Designing a minibinder against a putative 3-methyladenine DNA glycosylase

The target is a putative 3-methyladenine DNA glycosylase. Its binding site combines exposed tyrosines, a small nonpolar patch, accessible backbone groups and several charged side chains.

Target sequence: MTKAKRLNSDFYTRDVLEVAPDLIGKILVRRLPTGEELRFRITETEAYRGVEDTGCHAKAGKTKRTETLYMKGGHTYVYLCYGVHHLINAVTGQEEQPQAALLRGVEGFYGPGRLTKAMQITKDLNAVDLTVSDEIWIEDDGTKPEYVTGKRIGIDYADEYYRNIGWRFTAPSEIKPKKTVKVQSSKTTATARKKTKDEDKK

Starting minibinder, 73 residues: MTLKEKMKEIVERLEKERGKKLAPKDKKKLAELVENLDDDEDGRETIHNYAAHALGFSPDDDVANRIFAEVLQ

Predicted complex (target, then binder):
């Protein structure tokens, strides 16, 4: 049985096309001010790869809004999408090489806004160093699920090549550490739902 | 309001904000997206990003975000 380890800087400073699929099956951890830790496996990511990528925010250049993408890999990039949902990315690559892996889903919360709401991730967690933070980080317990590739969502304005290239990585709906447990997808979903309910401030 | 009605309102407000109308090709594409996508998180993200981009709003633009939030809620 492999103990979970926090991902280090060497993990994030690789090219986003390596980092984004490698994040599948890793554990996103959110430590609340109360000390409670919310822990969910990442099930879906997308790669956004610099100024050449017509689907990437970096195409517009470095602005106040996009400057976080230019940080050294291992920082979060969190922004508010259409005024309703926060989206969280892990910045990858070296400093001044704008790339990021968008987290689109975790077990139990399929959708980038659903996951950030469930894990209480807002703009306050923008530009946070995932390698040392006490509030948010990502762990690896050795689980390496298979994944499929597909088109990224929400970039219909991009050039045909980038609109269609398979830079969205999706795990099966059920992720298990090692193949020694019975397949009971409802149990995994129920566990995630319980953690979400426990976070409800009502 | 249906998604189609919501997007009509959003586009009208975005156009007024920018002082610019959507080009005919972008109107046609946006109508196609609205017709073919569900009113869920992925569909809203797709429609938001296309409309904002076509009208020249910066990523994560505060005014565009406010307009979307006011209509989509």
């Amino acid at each position: 049985m492999t103990k979970a380890k926090r991902l280090n800087s060497d993990f994030y400073t690789r090219d986003v096309l390596e980092v984004a699929p490698d994040l599948i099956g890793k554990i996103l951890v959110r430590r609340l001010p109360t000390g409670e830790e919310l822990r969910f496996r990442i099930t879906e990511t997308e790669a956004y790869r610099g100024v050449e990528d017509t689907g990437c925010h970096a195409k517009a250049g470095k602005t106040k809004r996009t400057e976080t993408l230019y940080m050294k890999g291992g920082h979060t990039y969190v922004y508010l999408c259409y005024g309703v949902h926060h989206l969280i990315n892990a910045v990858t690559g070296q400093e001044e090489q704008p790339q990021a892996a968008l987290l689109r889903g975790v077990e139990g919360f399929y959708g980038p806004g659903r996951l950030t709401k469930a894990m209480q991730i807002t703009k306050d967690l923008n530009a946070v160093d995932l390698t040392v933070s006490d509030e948010i980080w990502i762990e690896d317990d050795g689980t390496k699920p298979e994944y499929v590739t597909g088109k990224r969502i929400g970039i219909d304005y991009a050039d045909e090549y980038y609109r269609n290239i398979g830079w969205r990585f999706t795990a099966p709906s059920e992720i298990k550490p090692k193949k020694t447990v019975k397949v009971q997808s409802s149990k995994t979903t129920a566990t995630a739902r319980k953690k979400t309910k426990d976070e409800d401030k009502k | 309001m249906t998604l189609k009605e919501k997007m009509k309102e959003i586009v009208e407000r975005l156009e007024k904000e920018r002082g610019k109308k959507l080009a005919p090709k972008d109107k046609k594409k946006l109508a196609e997206l609205v017709e073919n996508l569900d009113d869920d998180e992925d569909g809203r993200e797709t429609i938001h990003n296309y409309a904002a981009h076509a009208l020249g709003f910066s990523p994560d633009d505060d005014v565009a975000n406010r307009i979307f939030a006011e209509v989509l809620q």

Nothing here was measured; all structures and binding effects are computational predictions. Each variant is compared with the parent sequence, the best design up to that point.

Q: Is the E41L/D60W variant expected to keep, gain or lose binding?

A: It is predicted to lose a great deal. In the parent sequence, Glu41 hydrogen-bonds to the backbone of target Gly113 and Arg114, while binder Asp60 forms a salt bridge with target Lys123. Neither replacement can make those bonds, but the variant has no reliable model to confirm the cause.

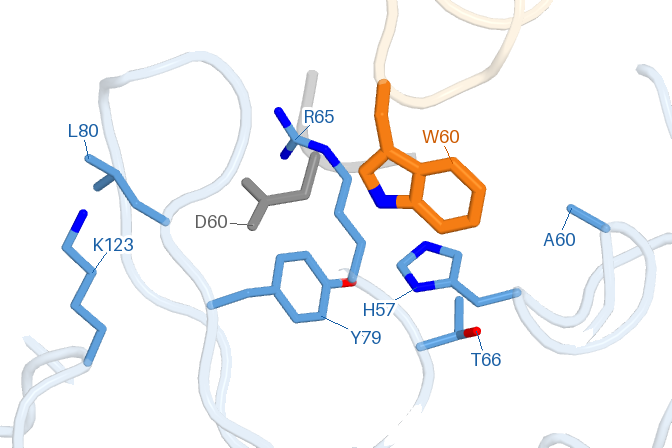
D60W is shown near target Arg65, Tyr79 and Lys123, with the old side chain gray, the new one orange and target residues blue. Only one of the repeated predictions is pictured each time, with dashes for its possible hydrogen bonds; the text counts only contacts that most of the models share.

Q: Is E41F/D60T better or worse at binding than the parent sequence?

A: Worse, by prediction. Binder Phe41 lies against target Tyr82, His85, Pro112 and Gly113, and binder Thr60 still meets target Tyr79. Both positions lose their hydrogen bonds and salt bridges, and packing apparently cannot make up for them.

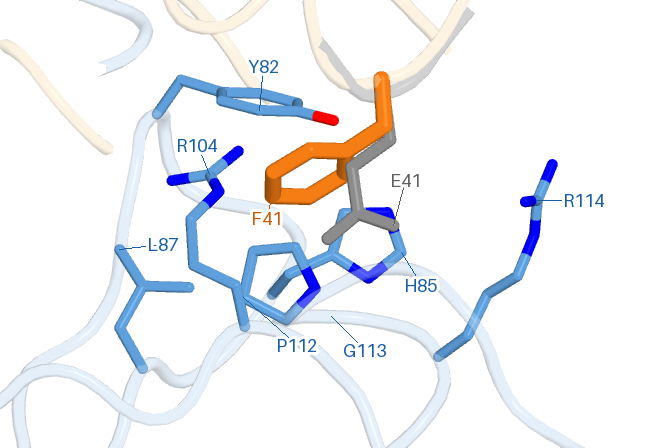
E41F is shown with target Tyr82, His85, Gly113 and Arg114.

Q: After R44Y/H48F, does the binder hold the target more or less tightly?

A: More tightly, the model suggests, and both changes are carried forward. These helix 3 positions already touch target Tyr82, and binder Phe48 now reaches target Cys81 too. Less polar, aromatic side chains probably suit that tyrosine ring, though neither change can be credited alone.

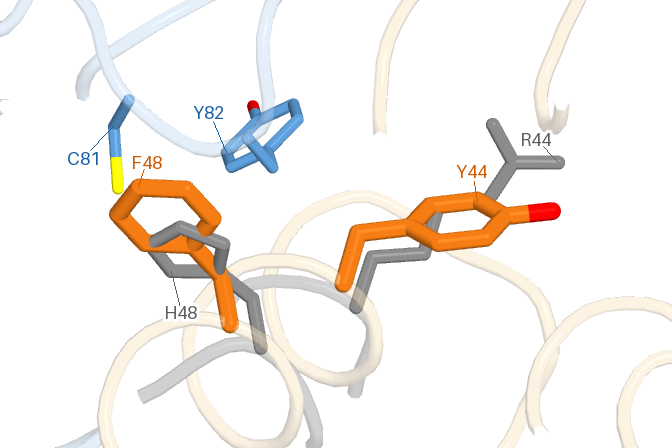
R44Y and H48F are shown with target Cys81 and Tyr82.

Q: How would F48D/H53M change the interaction?

A: It is predicted to weaken it greatly. No dependable complex emerges. Aspartate would put a charge where binder Phe48 covers target Cys81 and Tyr82, and methionine removes the binder's His53 ring from target Tyr157. Either could be costly.

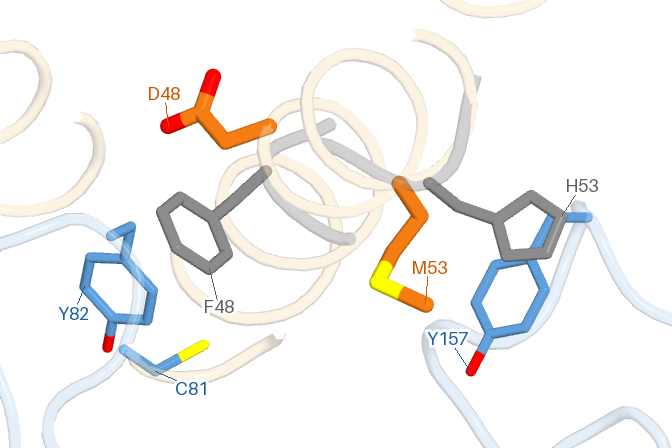
F48D and H53M are laid onto the parent's pose beside target Cys81, Tyr82 and Tyr157.

Q: Should I welcome L33A/S58R or worry about it?

A: Worry, as binding is predicted to worsen sharply. Binder Leu33, in helix 2, only grazes target Asp156, and the binder's loop residue Ser58 only grazes target Arg65. These contacts do not explain the drop, and the variant cannot be placed reliably. Repulsion between the arginines is one possibility.

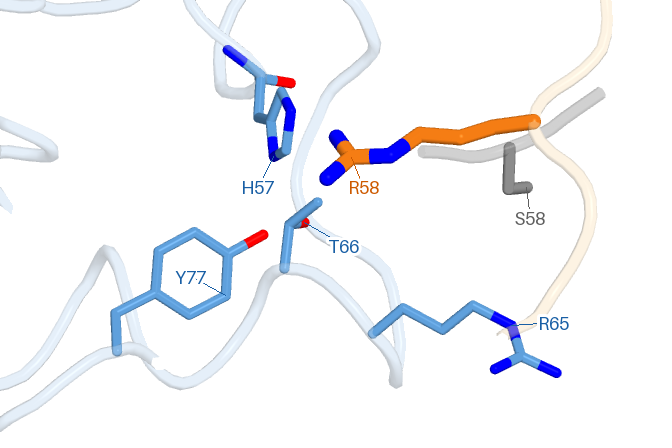
S58R is laid onto the parent's pose near target His57, Arg65, Thr66 and Tyr77.

Q: Is E45I/S58D likely to keep, gain or lose binding?

A: It is predicted to gain, and becomes the parent sequence. Binder position 45, in helix 3, gives up a salt bridge with target Arg104 but keeps touching Tyr82 and adds Cys81 and Leu87, a patch that plausibly prefers isoleucine. Binder Asp58 hardly meets target Arg65 in this model, although their charges are complementary. The two contributions cannot be separated.

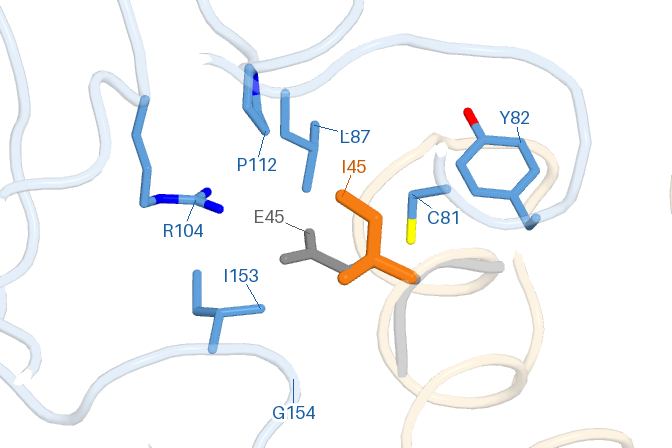
E45I is shown with target Cys81, Tyr82, Leu87 and Arg104.

Q: Does E41L/N49F bind better or worse than the parent sequence?

A: Far worse, according to the prediction. Binder Glu41 bonds to the backbone of target Gly113 and Arg114, and binder Asn49 to that of target Gly154. Nonpolar side chains would forfeit these helix 3 anchors, a likely cause, though no trustworthy pose is available.

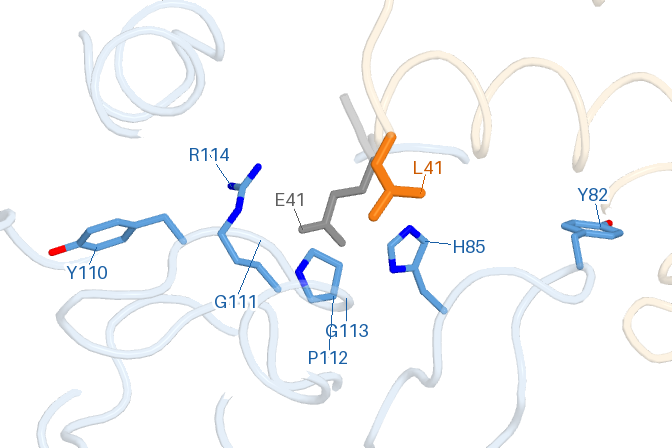
E41L is shown with target Gly111, Pro112, Gly113 and Arg114.

Q: After N65W, is binding tighter or looser?

A: Much looser, as modelled. Binder Asn65, in helix 4, hydrogen-bonds to the backbone of target Leu80, Tyr82 and Gly83. Tryptophan rests against target Cys81 and Tyr82 without any of those bonds, which suggests that this spot needs a compact polar group.

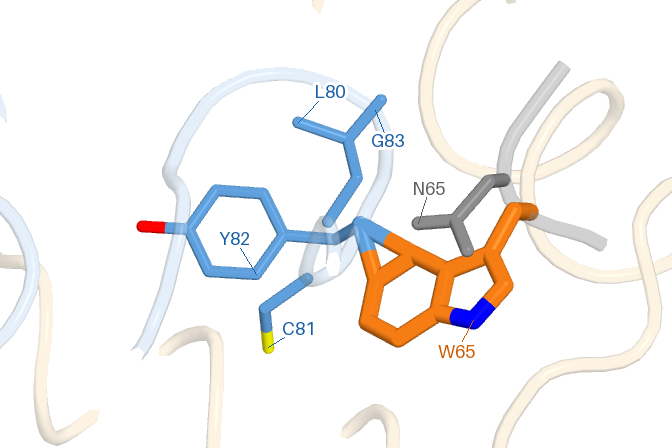
N65W is shown with target Leu80, Cys81, Tyr82 and Gly83.

Q: What would A69G do to the interaction?

A: It is predicted to strengthen it, and the change is kept. Binder Ala69, in helix 4, sits against target Gly83, whereas glycine only brushes Tyr82 and Gly83. Binder Thr46, Pro59 and Leu72 gain contacts with target Asp156, Ala60 and Val84, respectively. Removing the methyl group may let the binder settle more snugly.

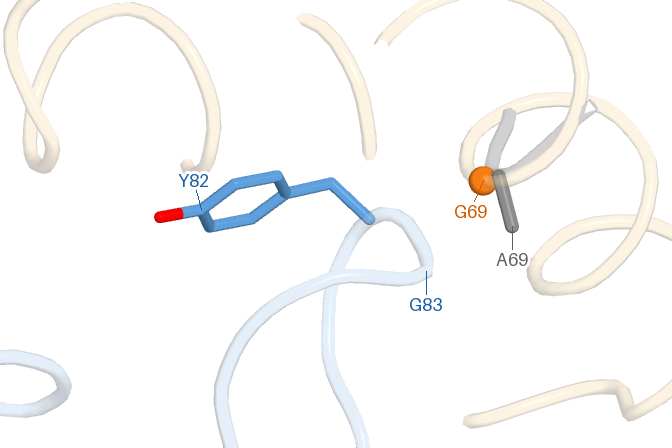
A69G is shown with target Tyr82 and Gly83.

Q: Is N49H/N65H good or bad news for binding?

A: Bad news, with a large predicted loss. Binder His49 preserves the contacts with target Gly154 and Tyr157. Binder His65 still bonds to target Leu80 and Tyr82 but loses Gly83, and the salt bridge from binder Lys29 to target Asp156 disappears. Other bonds form elsewhere, so the contacts only partly explain the result.

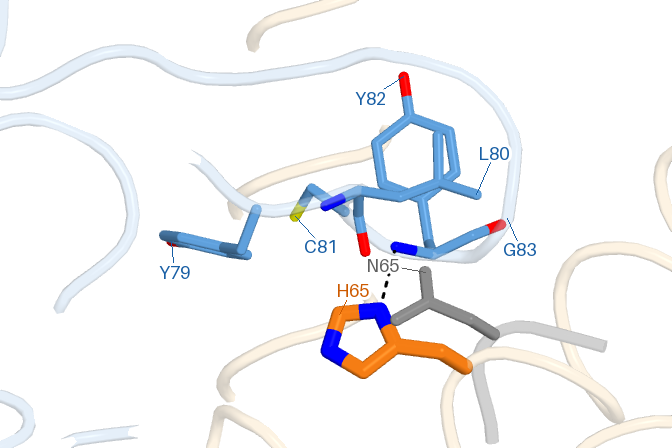
N65H is shown with target Tyr79 through Gly83.

Q: Should K29Q be expected to keep, gain or lose binding?

A: It is expected to lose binding. Binder Lys29, in helix 2, pairs with target Asp156, while neutral glutamine finds no lasting contact. The positive charge appears to be useful here.

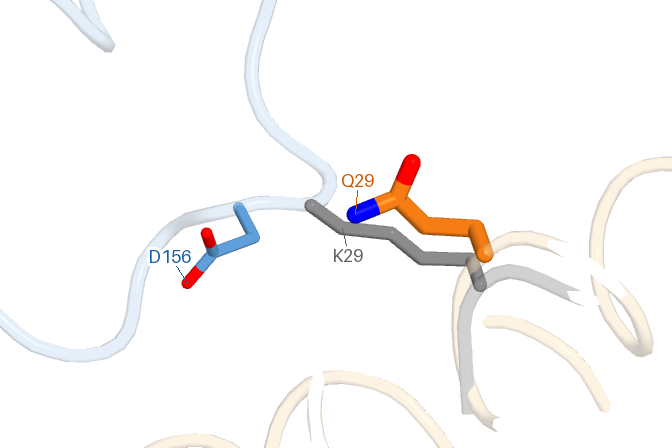
K29Q is shown with target Asp156.

Q: How does Y44R/I45M compare with the parent sequence?

A: It is predicted to bind worse. Binder Arg44 still touches target Tyr82, and binder Met45 trades target Leu87 for Ile153. The binder's Lys29 salt bridge is also lost. The two flexible side chains may fit less well than tyrosine and isoleucine.

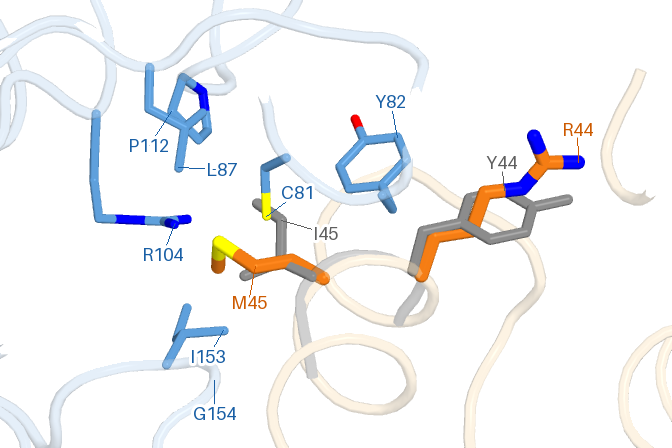
Y44R and I45M are shown with target Cys81, Tyr82, Leu87 and Ile153.

Q: After Y50E/D61G, does the binder hold on more or less firmly?

A: Far less firmly, the model suggests. Binder Tyr50, in helix 3, lies against target Asp156 and Tyr157. Glutamate replaces that packing with a bond to the Tyr157 backbone and brings like charge near Asp156. In the binder's loop, Gly61 loses the salt bridge to target Arg65. Both changes could contribute.

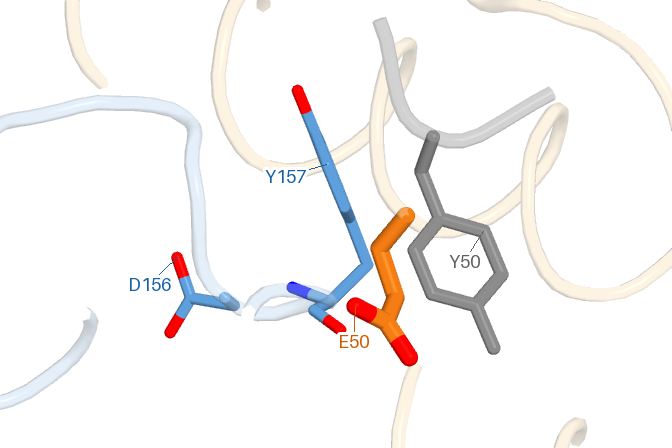
Y50E is shown with target Asp156 and Tyr157.

Q: How would I45M/F48K affect the interaction?

A: It would weaken it greatly, by prediction. Binder Met45 retains only target Leu87, and binder Lys48 only target Tyr82, so neither covers Cys81. Thinner nonpolar packing is a plausible cause, along with loss of the binder's Lys29 salt bridge.

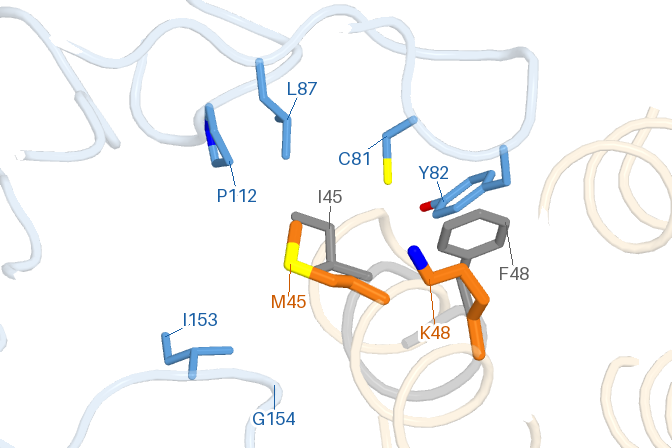
I45M and F48K are shown with target Cys81, Tyr82 and Leu87.

Q: Is F48M/D60W a reason for hope or concern?

A: Concern, since predicted binding falls steeply. Binder Met48 keeps target Tyr82 but loses Cys81. Binder Trp60 touches target His57, Arg65 and Thr66 but lacks aspartate's salt bridge to Arg65. The missing phenyl ring, the missing charge or both may be responsible.

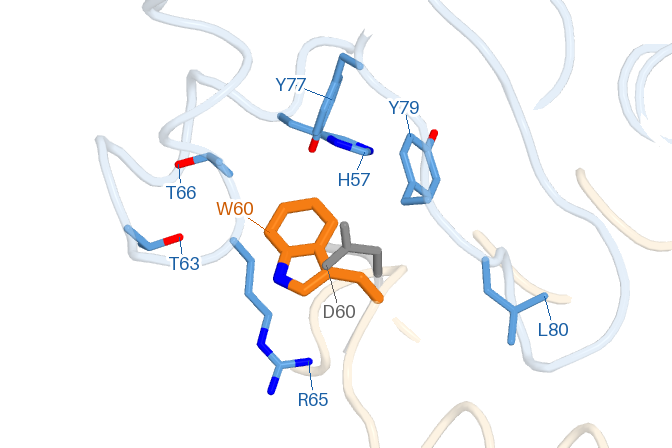
D60W is shown with target His57, Arg65, Thr66 and Tyr79.

Q: Is D42I/H53M expected to keep, gain or lose binding?

A: It is expected to lose heavily. In helix 3, binder Asp42 pairs with target Arg104 and touches Ile153, while binder His53 rests on target Tyr157. The changes remove that charge and that ring, but without a credible pose the cause remains uncertain.

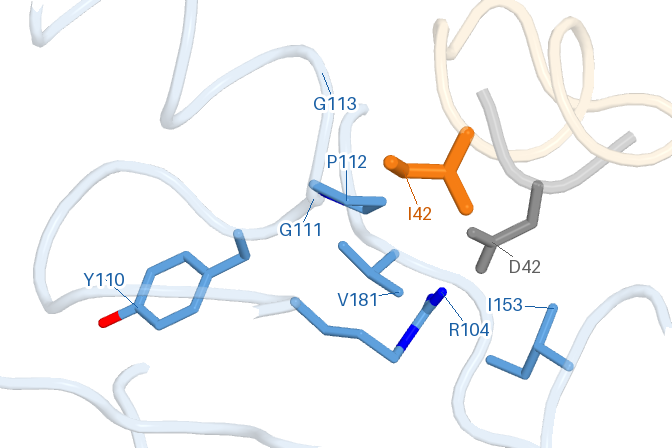
D42I is shown with target Arg104, Pro112 and Ile153.

The best design overall carries R44Y/E45I/H48F/S58D/A69G and is predicted to bind far better than the start, with a confidently modelled interface.

Final sequence: MTLKEKMKEIVERLEKERGKKLAPKDKKKLAELVENLDDDEDGYITIFNYAAHALGFDPDDDVANRIFGEVLQ

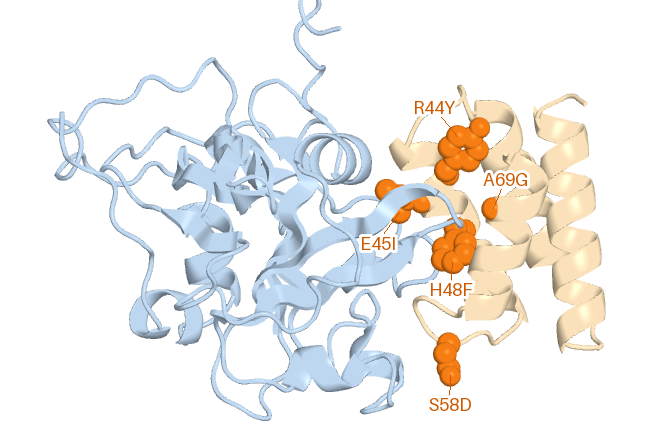
The final complex is shown with the target pale blue, the binder pale orange and side chains that differ from the start as orange spheres.

The predictions favor a binder that covers target Cys81, Tyr82 and Leu87 with aromatic side chains at positions 44 and 48 and isoleucine at 45. Beside this patch they favor glycine at binder position 69, along with hydrogen bonds to the target's backbone from binder Glu41, Asn49 and Asn65. Binder Tyr50 and His53 supply rings against target Tyr157.

Complementary charges complete the modelled interface: binder Lys29 meets target Asp156, binder Asp42 meets target Arg104, and binder aspartates 58, 60, 61 and 62 all pair with target Arg65 in the final model. The evidence is most direct at positions 29, 65 and 69, which were changed alone. The predictions argue against bulk at 65 and against removing the charge at 29. Less directly, they disfavor nonpolar replacements at 41, 42, 49 and 60, and the loss of the rings at 48, 50 and 53.